Replacements in an antibody Fv against a GH36 C-terminal domain

The target is a GH36 C-terminal domain-containing protein from Lactiplantibacillus.

Target sequence: MIKYQQLKSTFIKAHFYRLPTTRHVVAWLLVTADKKQAICCYLNGLNSAVKTQHPLPLHYLDAELTYSDSSGNSYTGHQLNTMGIPLKPTNADFTSQLIYLRQS

Starting Fv, with each chain numbered sequentially: VH: EVQLVQSGAEVKKPGESLKISCKASGYTYDILFIGWVRQMPGKGLEWMGIIFRPIDLPRYSPSFQGQVTISADKSISTAYLQWSSLKASDTAMYYCARLDLYSGSLDYWGQGTLVTVSS VL: DIQMTQSPSSLSASVGDRVTITCQASQDIDDLLNWYQQKPGKAPKLLIYDADSLATGVPSRFSGSGSGTDFTLTISSLQPEDIATYYCQQSDYGGRITFGQGTKVEIK

Computed backbone of the complex, before any changes:
């Protein structure tokens, strides 16, 4: 389990990006200056986002790097920027989620 | 309903430190960003910066970088604005506000904390 | 930073008048422009977000328009309770936030 408070020093100079919103998802991306680490934070809307959920394009990652999430899944930066990251289903509307990505 | 309750008015002397607070309650979803806005007497609104609460990570407007400290204590749903050494020019009303992720607007505001710095 | 210029800086109008306030951005901000109302002695309140969307509970006499660099807030029929200072604010995709200088509205 990732303790996000321990990431403060890593992200002290990170860039904050407001990602283009969808009808059901609002999101921001924090990216370190070297683009080797990122935190995606997103909020599901009111609706049944559980029924149909599209991956969330992140846009601002390094397309040439490979990233891993905390569950061990791997993605290229190109894939994350263009096709997006899979979003986890949630039991409740308006819950926020954080995805930590690091270069693998 | 979301409420942002700020700490009470402060009267200070130059050189003193100060930490004012903004406590969030009554929200239906997580508040990820709290921002701070200064309004000097008779003047307009000035953006100071935000705090990304999950990791206590601030971002400052260029005019305020190095002038104040913005922080958060997630365990008590509170954001802070702090000066290590107040100046008379810090006399102002200070507002906290929630940054709404959906619209990118400041949709809920605290009542303000009046800070007066005089000899 | 993006500069936001409001005009006029102040105005006086009669109850029932149409009031128009403009806001100009120093660069293209799409529709990422919000409007706030601040009554004397009170905290600001959100009126309009994303250039033309009315915030919850805001009377329909308020409307916003514009995109790119030029934006307008309109009060179709000024009411006594609309005495306030009005601010525009941009919120670009890079997370930068800037306010205009404000427009003070008074009743004649």
């Amino acid at each position: 389990m990732i303790k996000y408070q321990q990431l403060k020093s890593t992200f002290i100079k990170a860039h904050f990006y407001r990602l283009p919103t969808t009808r059901h998802v609002v999101a921001w991306l924090l990216v370190t200056a070297d683009k080797k680490q990122a935190i995606c934070c997103y909020l599901n809307g009111l609706n049944s986002a559980v029924k149909t959920q599209h991956p969330l394009p992140l846009h601002y990652l390094d397309a040439e790097l490979t990233y891993s999430d905390s569950s061990g899944n791997s993605y290229t930066g190109h894939q994350l920027n263009t096709m997006g990251i899979p979003l986890k289903p949630t039991n409740a509307d308006f819950t926020s989620q954080l995805i930590y990505l690091r270069q693998s | 309903e979301v409420q942002l309750v700020q700490s009470g008015a402060e009267v200070k002397k130059p050189g003193e430190s100060l930490k004012i607070s903004c406590k969030a309650s009554g929200y239906t979803y997580d508040i990820l960003f709290i921002g701070w806005v200064r309004q000097m007497p008779g003047k307009g609104l000035e953006w100071m910066g935000i705090i990304f609460r999950p990791i206590d990570l601030p971002r400052y407007s260029p005019s305020f970088q190095g002038q104040v400290t913005i922080s958060a204590d997630k365990s008590i749903s509170t954001a802070y604005l702090q000066w290590s050494s107040l100046k008379a020019s810090d006399t102002a009303m200070y507002y906290c506000a929630r940054l709404d992720l959906y619209s990118g607007s400041l949709d809920y505001w605290g009542q303000g904390t009046l800070v007066t710095v005089s000899s | 930073d993006i500069q936001m210029t409001q005009s006029p800086s102040s105005l006086s109008a009669s109850v029932g008048d149409r009031v128009t306030i403009t806001c100009q951005a120093s660069q293209d901000i799409d529709d990422l422009l919000n409007w706030y109302q601040q009554k004397p002695g009170k905290a600001p309140k959100l009126l309009i977000y994303d250039a033309d969307s009315l915030a919850t509970g805001v009377p329909s006499r308020f409307s916003g328009s514009g995109s790119g660099t030029d934006f307008t807030l309109t009060i179709s029929s000024l009411q006594p309770e609309d005495i306030a200072t009005y601010y525009c604010q941009q919120s670009d995709y890079g997370g930068r936030i800037t306010f205009g200088q404000g427009t003070k509205v008074e009743i004649k």

All structures and changes in binding described here are computed predictions, not measurements.

The variant combining heavy D56→W and light G94→Y is predicted to bind far less tightly than the starting design, our first reference. In CDR-H2, D56 makes a salt bridge and a backbone hydrogen bond with target K8, while G94 in CDR-L3 only grazes target F16. The variant has no reliable pose, so either the lost charge or the added aromatic bulk could be responsible.

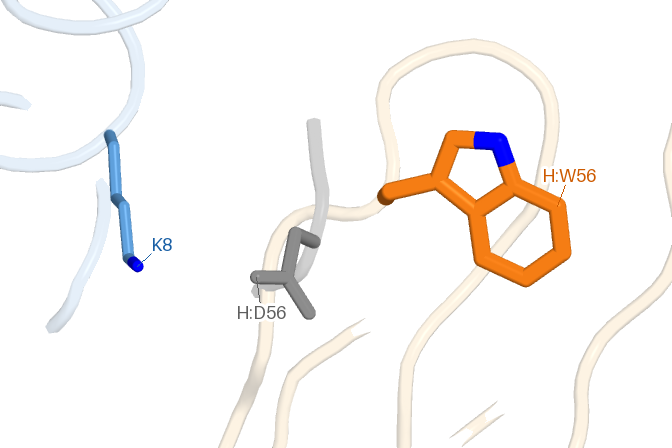
Heavy D56→W beside target K8, with the old side chain gray, the new one orange and target residues blue. Only one of the repeated predictions is pictured each time, with dashes for its possible hydrogen bonds; a bond that most other predictions lack is treated as absent in the text.

Pairing heavy F52→Y with heavy P58→L hurts predicted binding severely. F52 in CDR-H2 rests on target F16, L30 and C41, a nonpolar strand surface where a hydroxyl may find no partner. P58 hardly reaches target K8 but may help shape the loop. With no trustworthy pose, both explanations remain inferences.

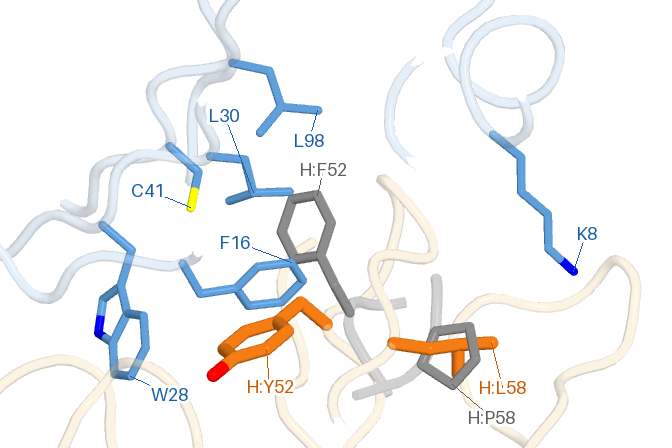
Heavy F52→Y and P58→L laid onto the earlier pose, with target K8, F16, W28, L30, C41 and L98.

With heavy I55→W and heavy G104→R, affinity is estimated to be far below that of the reference. I55 packs against Y4 and F11 on the target's helix, and G104 in CDR-H3 lies at the edge of target R18. Tryptophan may be too large, and arginine brings like charges close, but the variant cannot be placed well enough to tell.

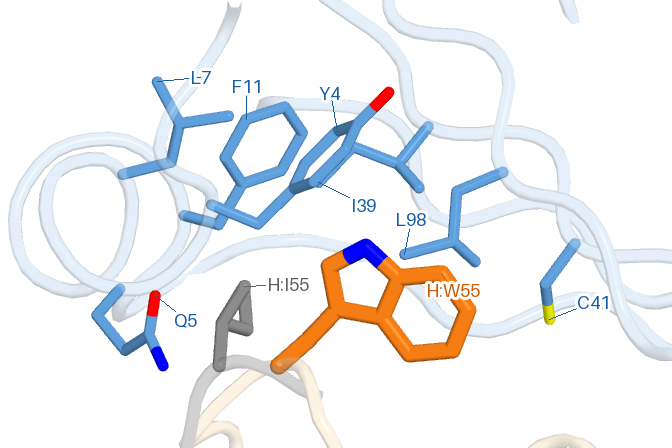
Heavy I55→W laid onto the earlier pose, among target Y4, Q5, L7, F11, I39, C41 and L98.

In the calculations, heavy Y29→S, F52→L and Y102→E together appear to compromise binding badly. Y29 in CDR-H1 covers target L43 and F94, and F52 sits on the nonpolar strands. Y102 in CDR-H3 lies on target V26 and makes a backbone hydrogen bond with R18. Removing all these rings plausibly costs much packing, though no dependable pose emerges.

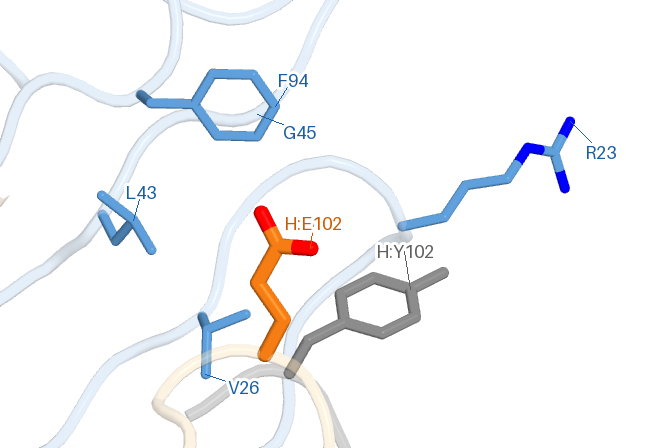
Heavy Y102→E near target R23, V26, L43, G45 and F94.

The variant with heavy D56→G and R59→T is expected to form a far weaker complex than the reference, and its pose is uncertain. R59 in CDR-H2 hydrogen-bonds to the backbone of target F11, I12 and A14 and packs against K13 and F16. Threonine is probably too short to do this, while glycine at 56 cannot keep the salt bridge to target K8.

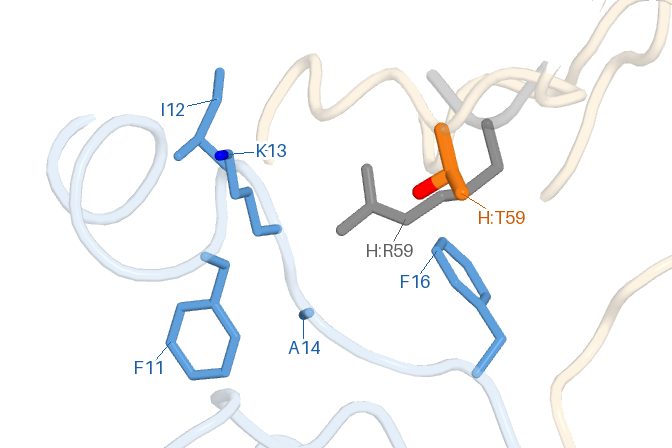
Heavy R59→T beside target F11, I12, K13, A14 and F16.

Combining heavy I55→W with light D50→E is very damaging to predicted binding, and the model cannot settle on a pose. D50 in CDR-L2 only brushes target R18, and glutamate keeps its charge. Since both variants containing W55 fare so poorly, I suspect the indole crowds target Y4 and F11, although it is never tested alone.

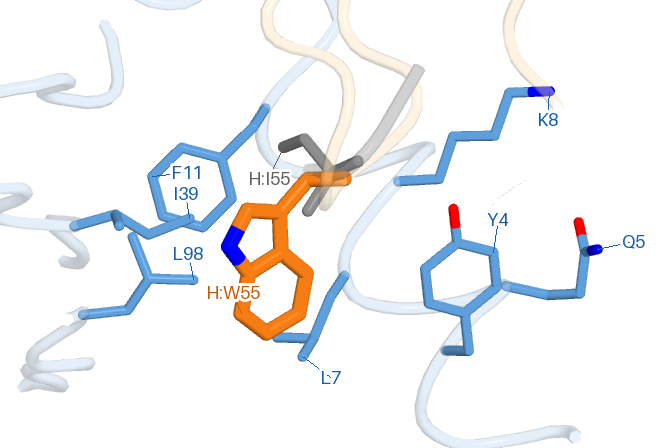
Heavy I55→W among target Y4, Q5, L7, K8, F11, I39 and L98.

For light Y93→W with light G95→V, the estimated affinity is higher than that of the reference. Y93 in CDR-L3 packs against target R18 and shares a main-chain hydrogen bond with it. W93 loses that bond but spans R18 and W28. V95 packs against target F16 and W28, which glycine scarcely reaches, while heavy L99 loses touch with W28. Better coverage of these aromatics seems to outweigh the losses, and this variant becomes the reference.

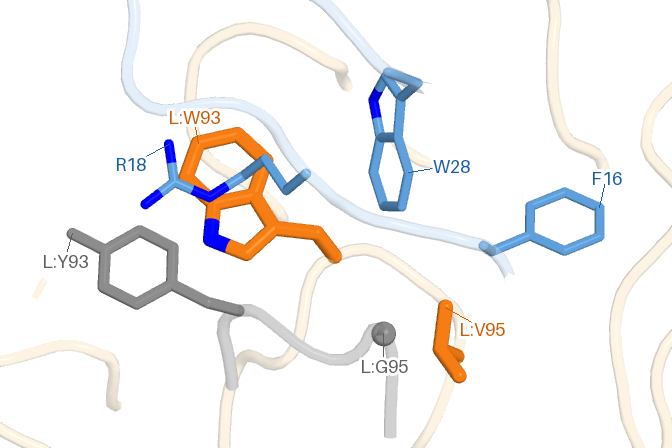
Light Y93→W and G95→V with target F16, R18 and W28, the old binder laid onto the new pose.

As modelled, heavy R59→K with heavy Y102→R appears to be roughly neutral. K59 keeps the packing on target F16 and the hydrogen bond to the A14 backbone, but lacks arginine's bonds to F11 and I12. R102 still lies on target V26 and adds a backbone hydrogen bond with R18, and heavy L99 returns to W28. Gains and losses may cancel, and the reference stays.

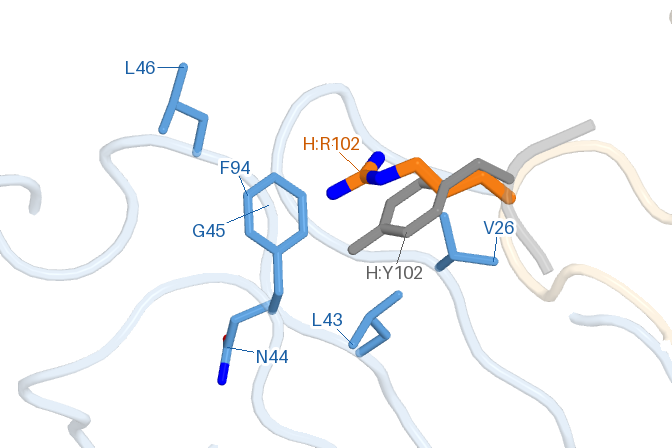
Heavy Y102→R near target V26, L43, N44, G45, L46 and F94.

The variant carrying heavy L101→R and light D92→S is predicted to bind less tightly than the reference. L101 in CDR-H3 packs on target W28, whereas arginine lies against L43 instead. Light 92 loses its faint contact with W28, and neighbouring W93 comes away from both R18 and W28. A long charged side chain may suit this nonpolar spot poorly, though the serine could equally unsettle CDR-L3.

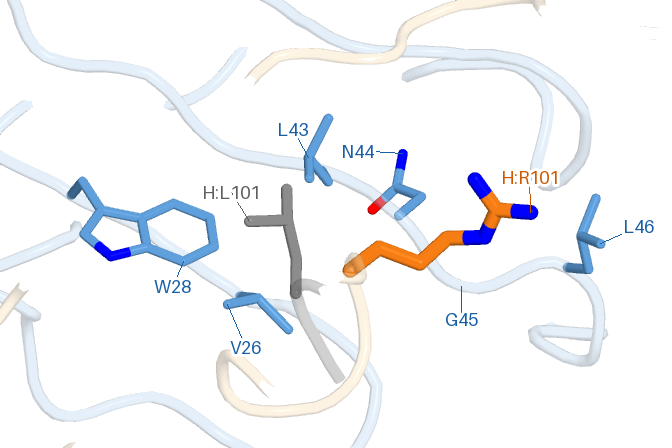
Heavy L101→R near target V26, W28, L43, N44, G45 and L46.

Together, heavy D30→S, I55→L and Y102→I hurt computed binding greatly. S30 in CDR-H1 still hydrogen-bonds to target S96 but gives up the aspartate's packing and its bond to that residue's backbone. L55 keeps target Y4 and I39 but loses L7 and F11, which isoleucine reaches in the current reference. I102 trades target V26 for F94. Heavy L32 also leaves target C41 and S96, and the heavy D56 salt bridge breaks. New packing by heavy I31, L57 and P58 apparently cannot compensate.

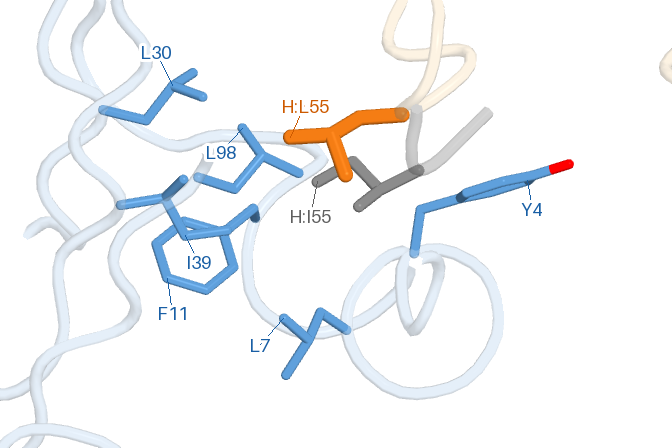
Heavy I55→L among target Y4, L7, F11, L30, I39 and L98.

The heavy T28→V, F33→I variant has an estimated affinity far lower than that of the reference. Both positions are in CDR-H1. V28 gains packing on target F94, but I33 reaches only W28, where phenylalanine bridges F16 and W28. Heavy L32 again leaves target C41 and S96, and heavy D56 loses its backbone hydrogen bond with K8. Although heavy I31 and L57 find new contacts, I infer that the ring helps seat the heavy chain.

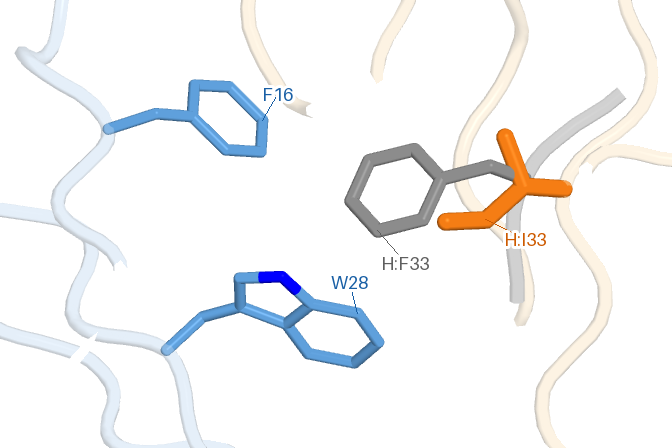
Heavy F33→I against target F16 and W28.

By prediction, heavy D30→L with heavy R59→E appears to compromise binding heavily, leaving no credible pose. Leucine cannot reproduce the aspartate's side-chain hydrogen bonding at target S96. Glutamate replaces a donor with an acceptor, probably a poor match for the backbone carbonyls of target F11, I12 and A14.

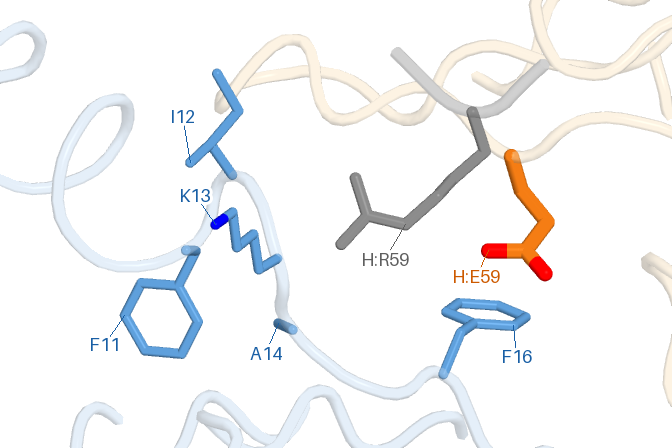
Heavy R59→E beside target F11, I12, K13, A14 and F16.

The variant with heavy Y102→K and light I29→T is expected to form a tighter complex than the reference. K102 gives up the tyrosine's packing on target V26 and only skims R18. Light 29, in CDR-L1, has no lasting target contact before or after. The contacts do not explain the gain, but both replacements go forward in the new reference.

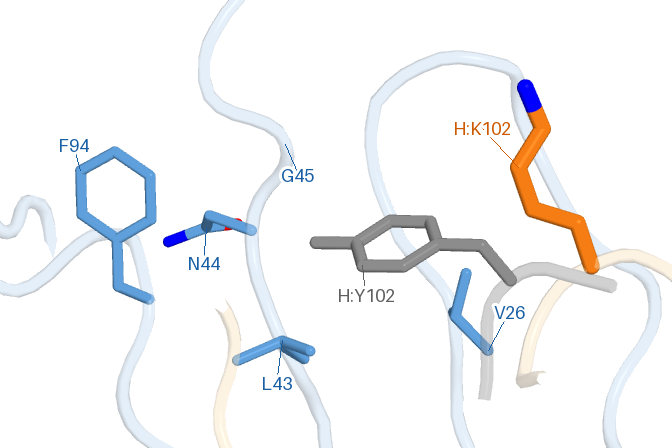
Heavy Y102→K near target V26, L43, N44, G45 and F94.

The combination of heavy L99→H, heavy L101→P and light S53→D helps predicted binding. P101 keeps the leucine's packing on target W28 and L43 and its backbone hydrogen bond with R18, and heavy L32 gains contact with L43. Neither heavy 99 in CDR-H3 nor light 53 in CDR-L2 steadily touches the target, before or after. Proline may stiffen the loop in a useful shape, though its share cannot be separated. This variant becomes the reference.

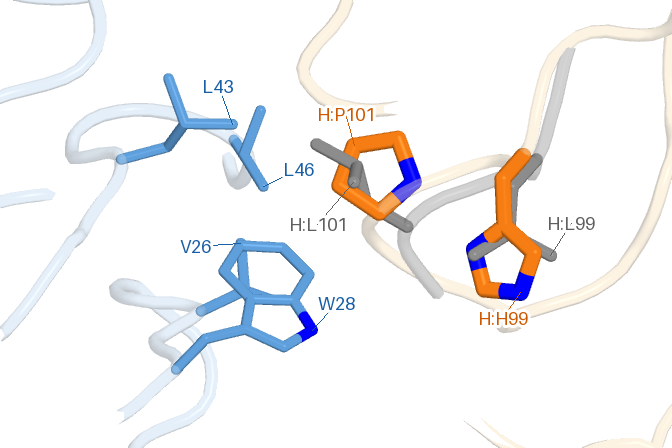
Heavy L101→P and L99→H with target V26, W28, L43 and L46.

With heavy K102→E and light W93→G, affinity is estimated to be lower than that of the reference. K102, which now packs against target L46, gives way to a glutamate that lies on V26 and makes a backbone hydrogen bond with R18. Glycine at light 93 has no side chain to lay against R18. The missing indole is a plausible cause, but the charge reversal may also matter.

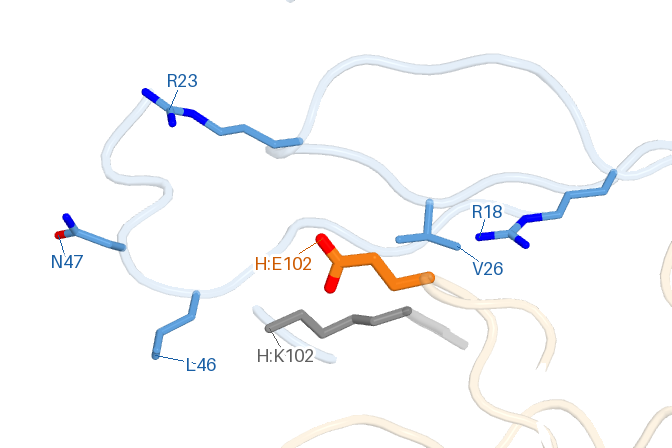
Heavy K102→E near target R18, R23, V26, L46 and N47.

In the modelling, heavy K102→E, light L32→F and light W93→G together appear to compromise binding severely. E102 and G93 behave much as before. F32 in CDR-L1 packs against target R18, which leucine does not steadily reach, but heavy P101 loses target L43. As L32→F is the only difference from the preceding variant, it seems to deepen the loss in this background despite making a new contact.

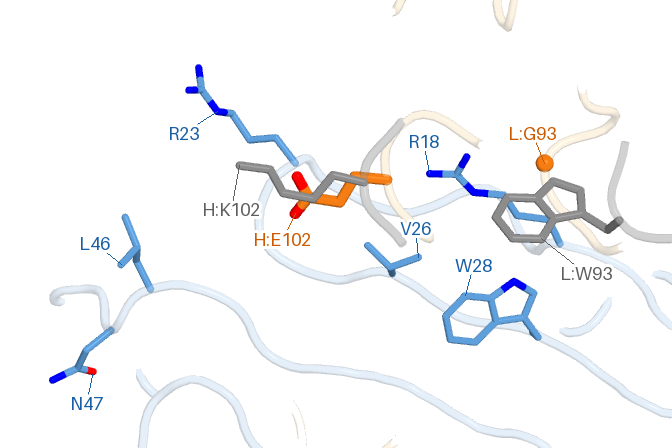
Heavy K102→E and light W93→G with target R18, R23, V26, W28, L46 and N47.

The heavy T28→F, I55→D variant is predicted to bind far less tightly than the reference and has no convincing pose. T28 only grazes target F94, while I55 packs against Y4. Aspartate would put a charge into nonpolar surroundings, which is probably costly, though the bulky F28 may contribute.

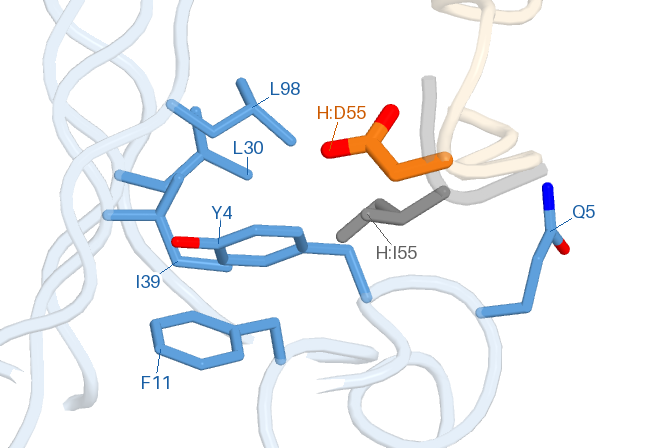
Heavy I55→D laid onto the earlier pose, among target Y4, Q5, F11, L30, I39 and L98.

The best design overall therefore carries heavy L99→H, L101→P and Y102→K, with light I29→T, S53→D, Y93→W and G95→V. Its interface is modelled with confidence, and it is predicted to bind far better than the start.

Final Fv: VH: EVQLVQSGAEVKKPGESLKISCKASGYTYDILFIGWVRQMPGKGLEWMGIIFRPIDLPRYSPSFQGQVTISADKSISTAYLQWSSLKASDTAMYYCARHDPKSGSLDYWGQGTLVTVSS VL: DIQMTQSPSSLSASVGDRVTITCQASQDTDDLLNWYQQKPGKAPKLLIYDADDLATGVPSRFSGSGSGTDFTLTISSLQPEDIATYYCQQSDWGVRITFGQGTKVEIK

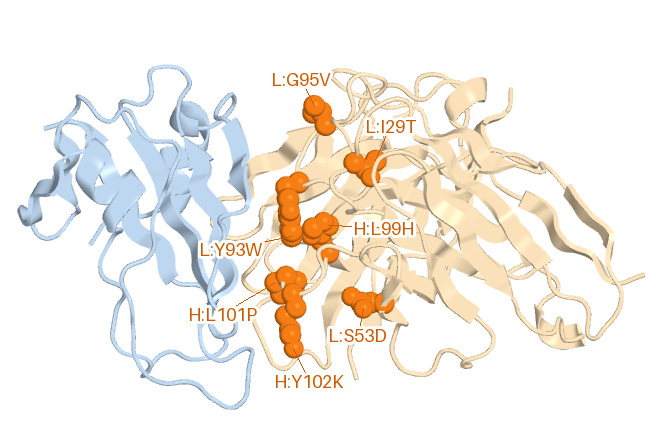
The whole final complex, with the target pale blue, the binder pale orange and side chains that differ from the start as orange spheres.

For this target, the predictions favor nonpolar cover over the strands, mostly from the heavy chain. Heavy F33 and F52 supply aromatic rings for target F16, W28, L30 and C41. Heavy L32 and P101 fit compactly against target W28 and L43, heavy P54 meets L98, and heavy Y29 covers L46 and F94. Along the target's helix and the following loop, medium aliphatic side chains are favored, with heavy I55 at Y4 and heavy L57 at F11 and I12.

Around this core, the predictions favor an acid at heavy 56 for target K8, aspartate at heavy 30 for S96, and a long basic donor at heavy 59 for the backbone around A14. They also favor tryptophan at light 93 against target R18, introduced together with valine at light 95. Heavy 102 needs no ring, and lysine there belongs to the best design.

Since replacements always come in groups, the cautions are inferences. The predictions argue against changing heavy I55, even to leucine, and against altering heavy F33 or F52. They also discourage losing the polar anchors, putting arginine at heavy 101, or stripping the side chain from light 93. The predicted gains all come from variants that adjust CDR-H3 or the light chain and leave CDR-H1 and CDR-H2 intact.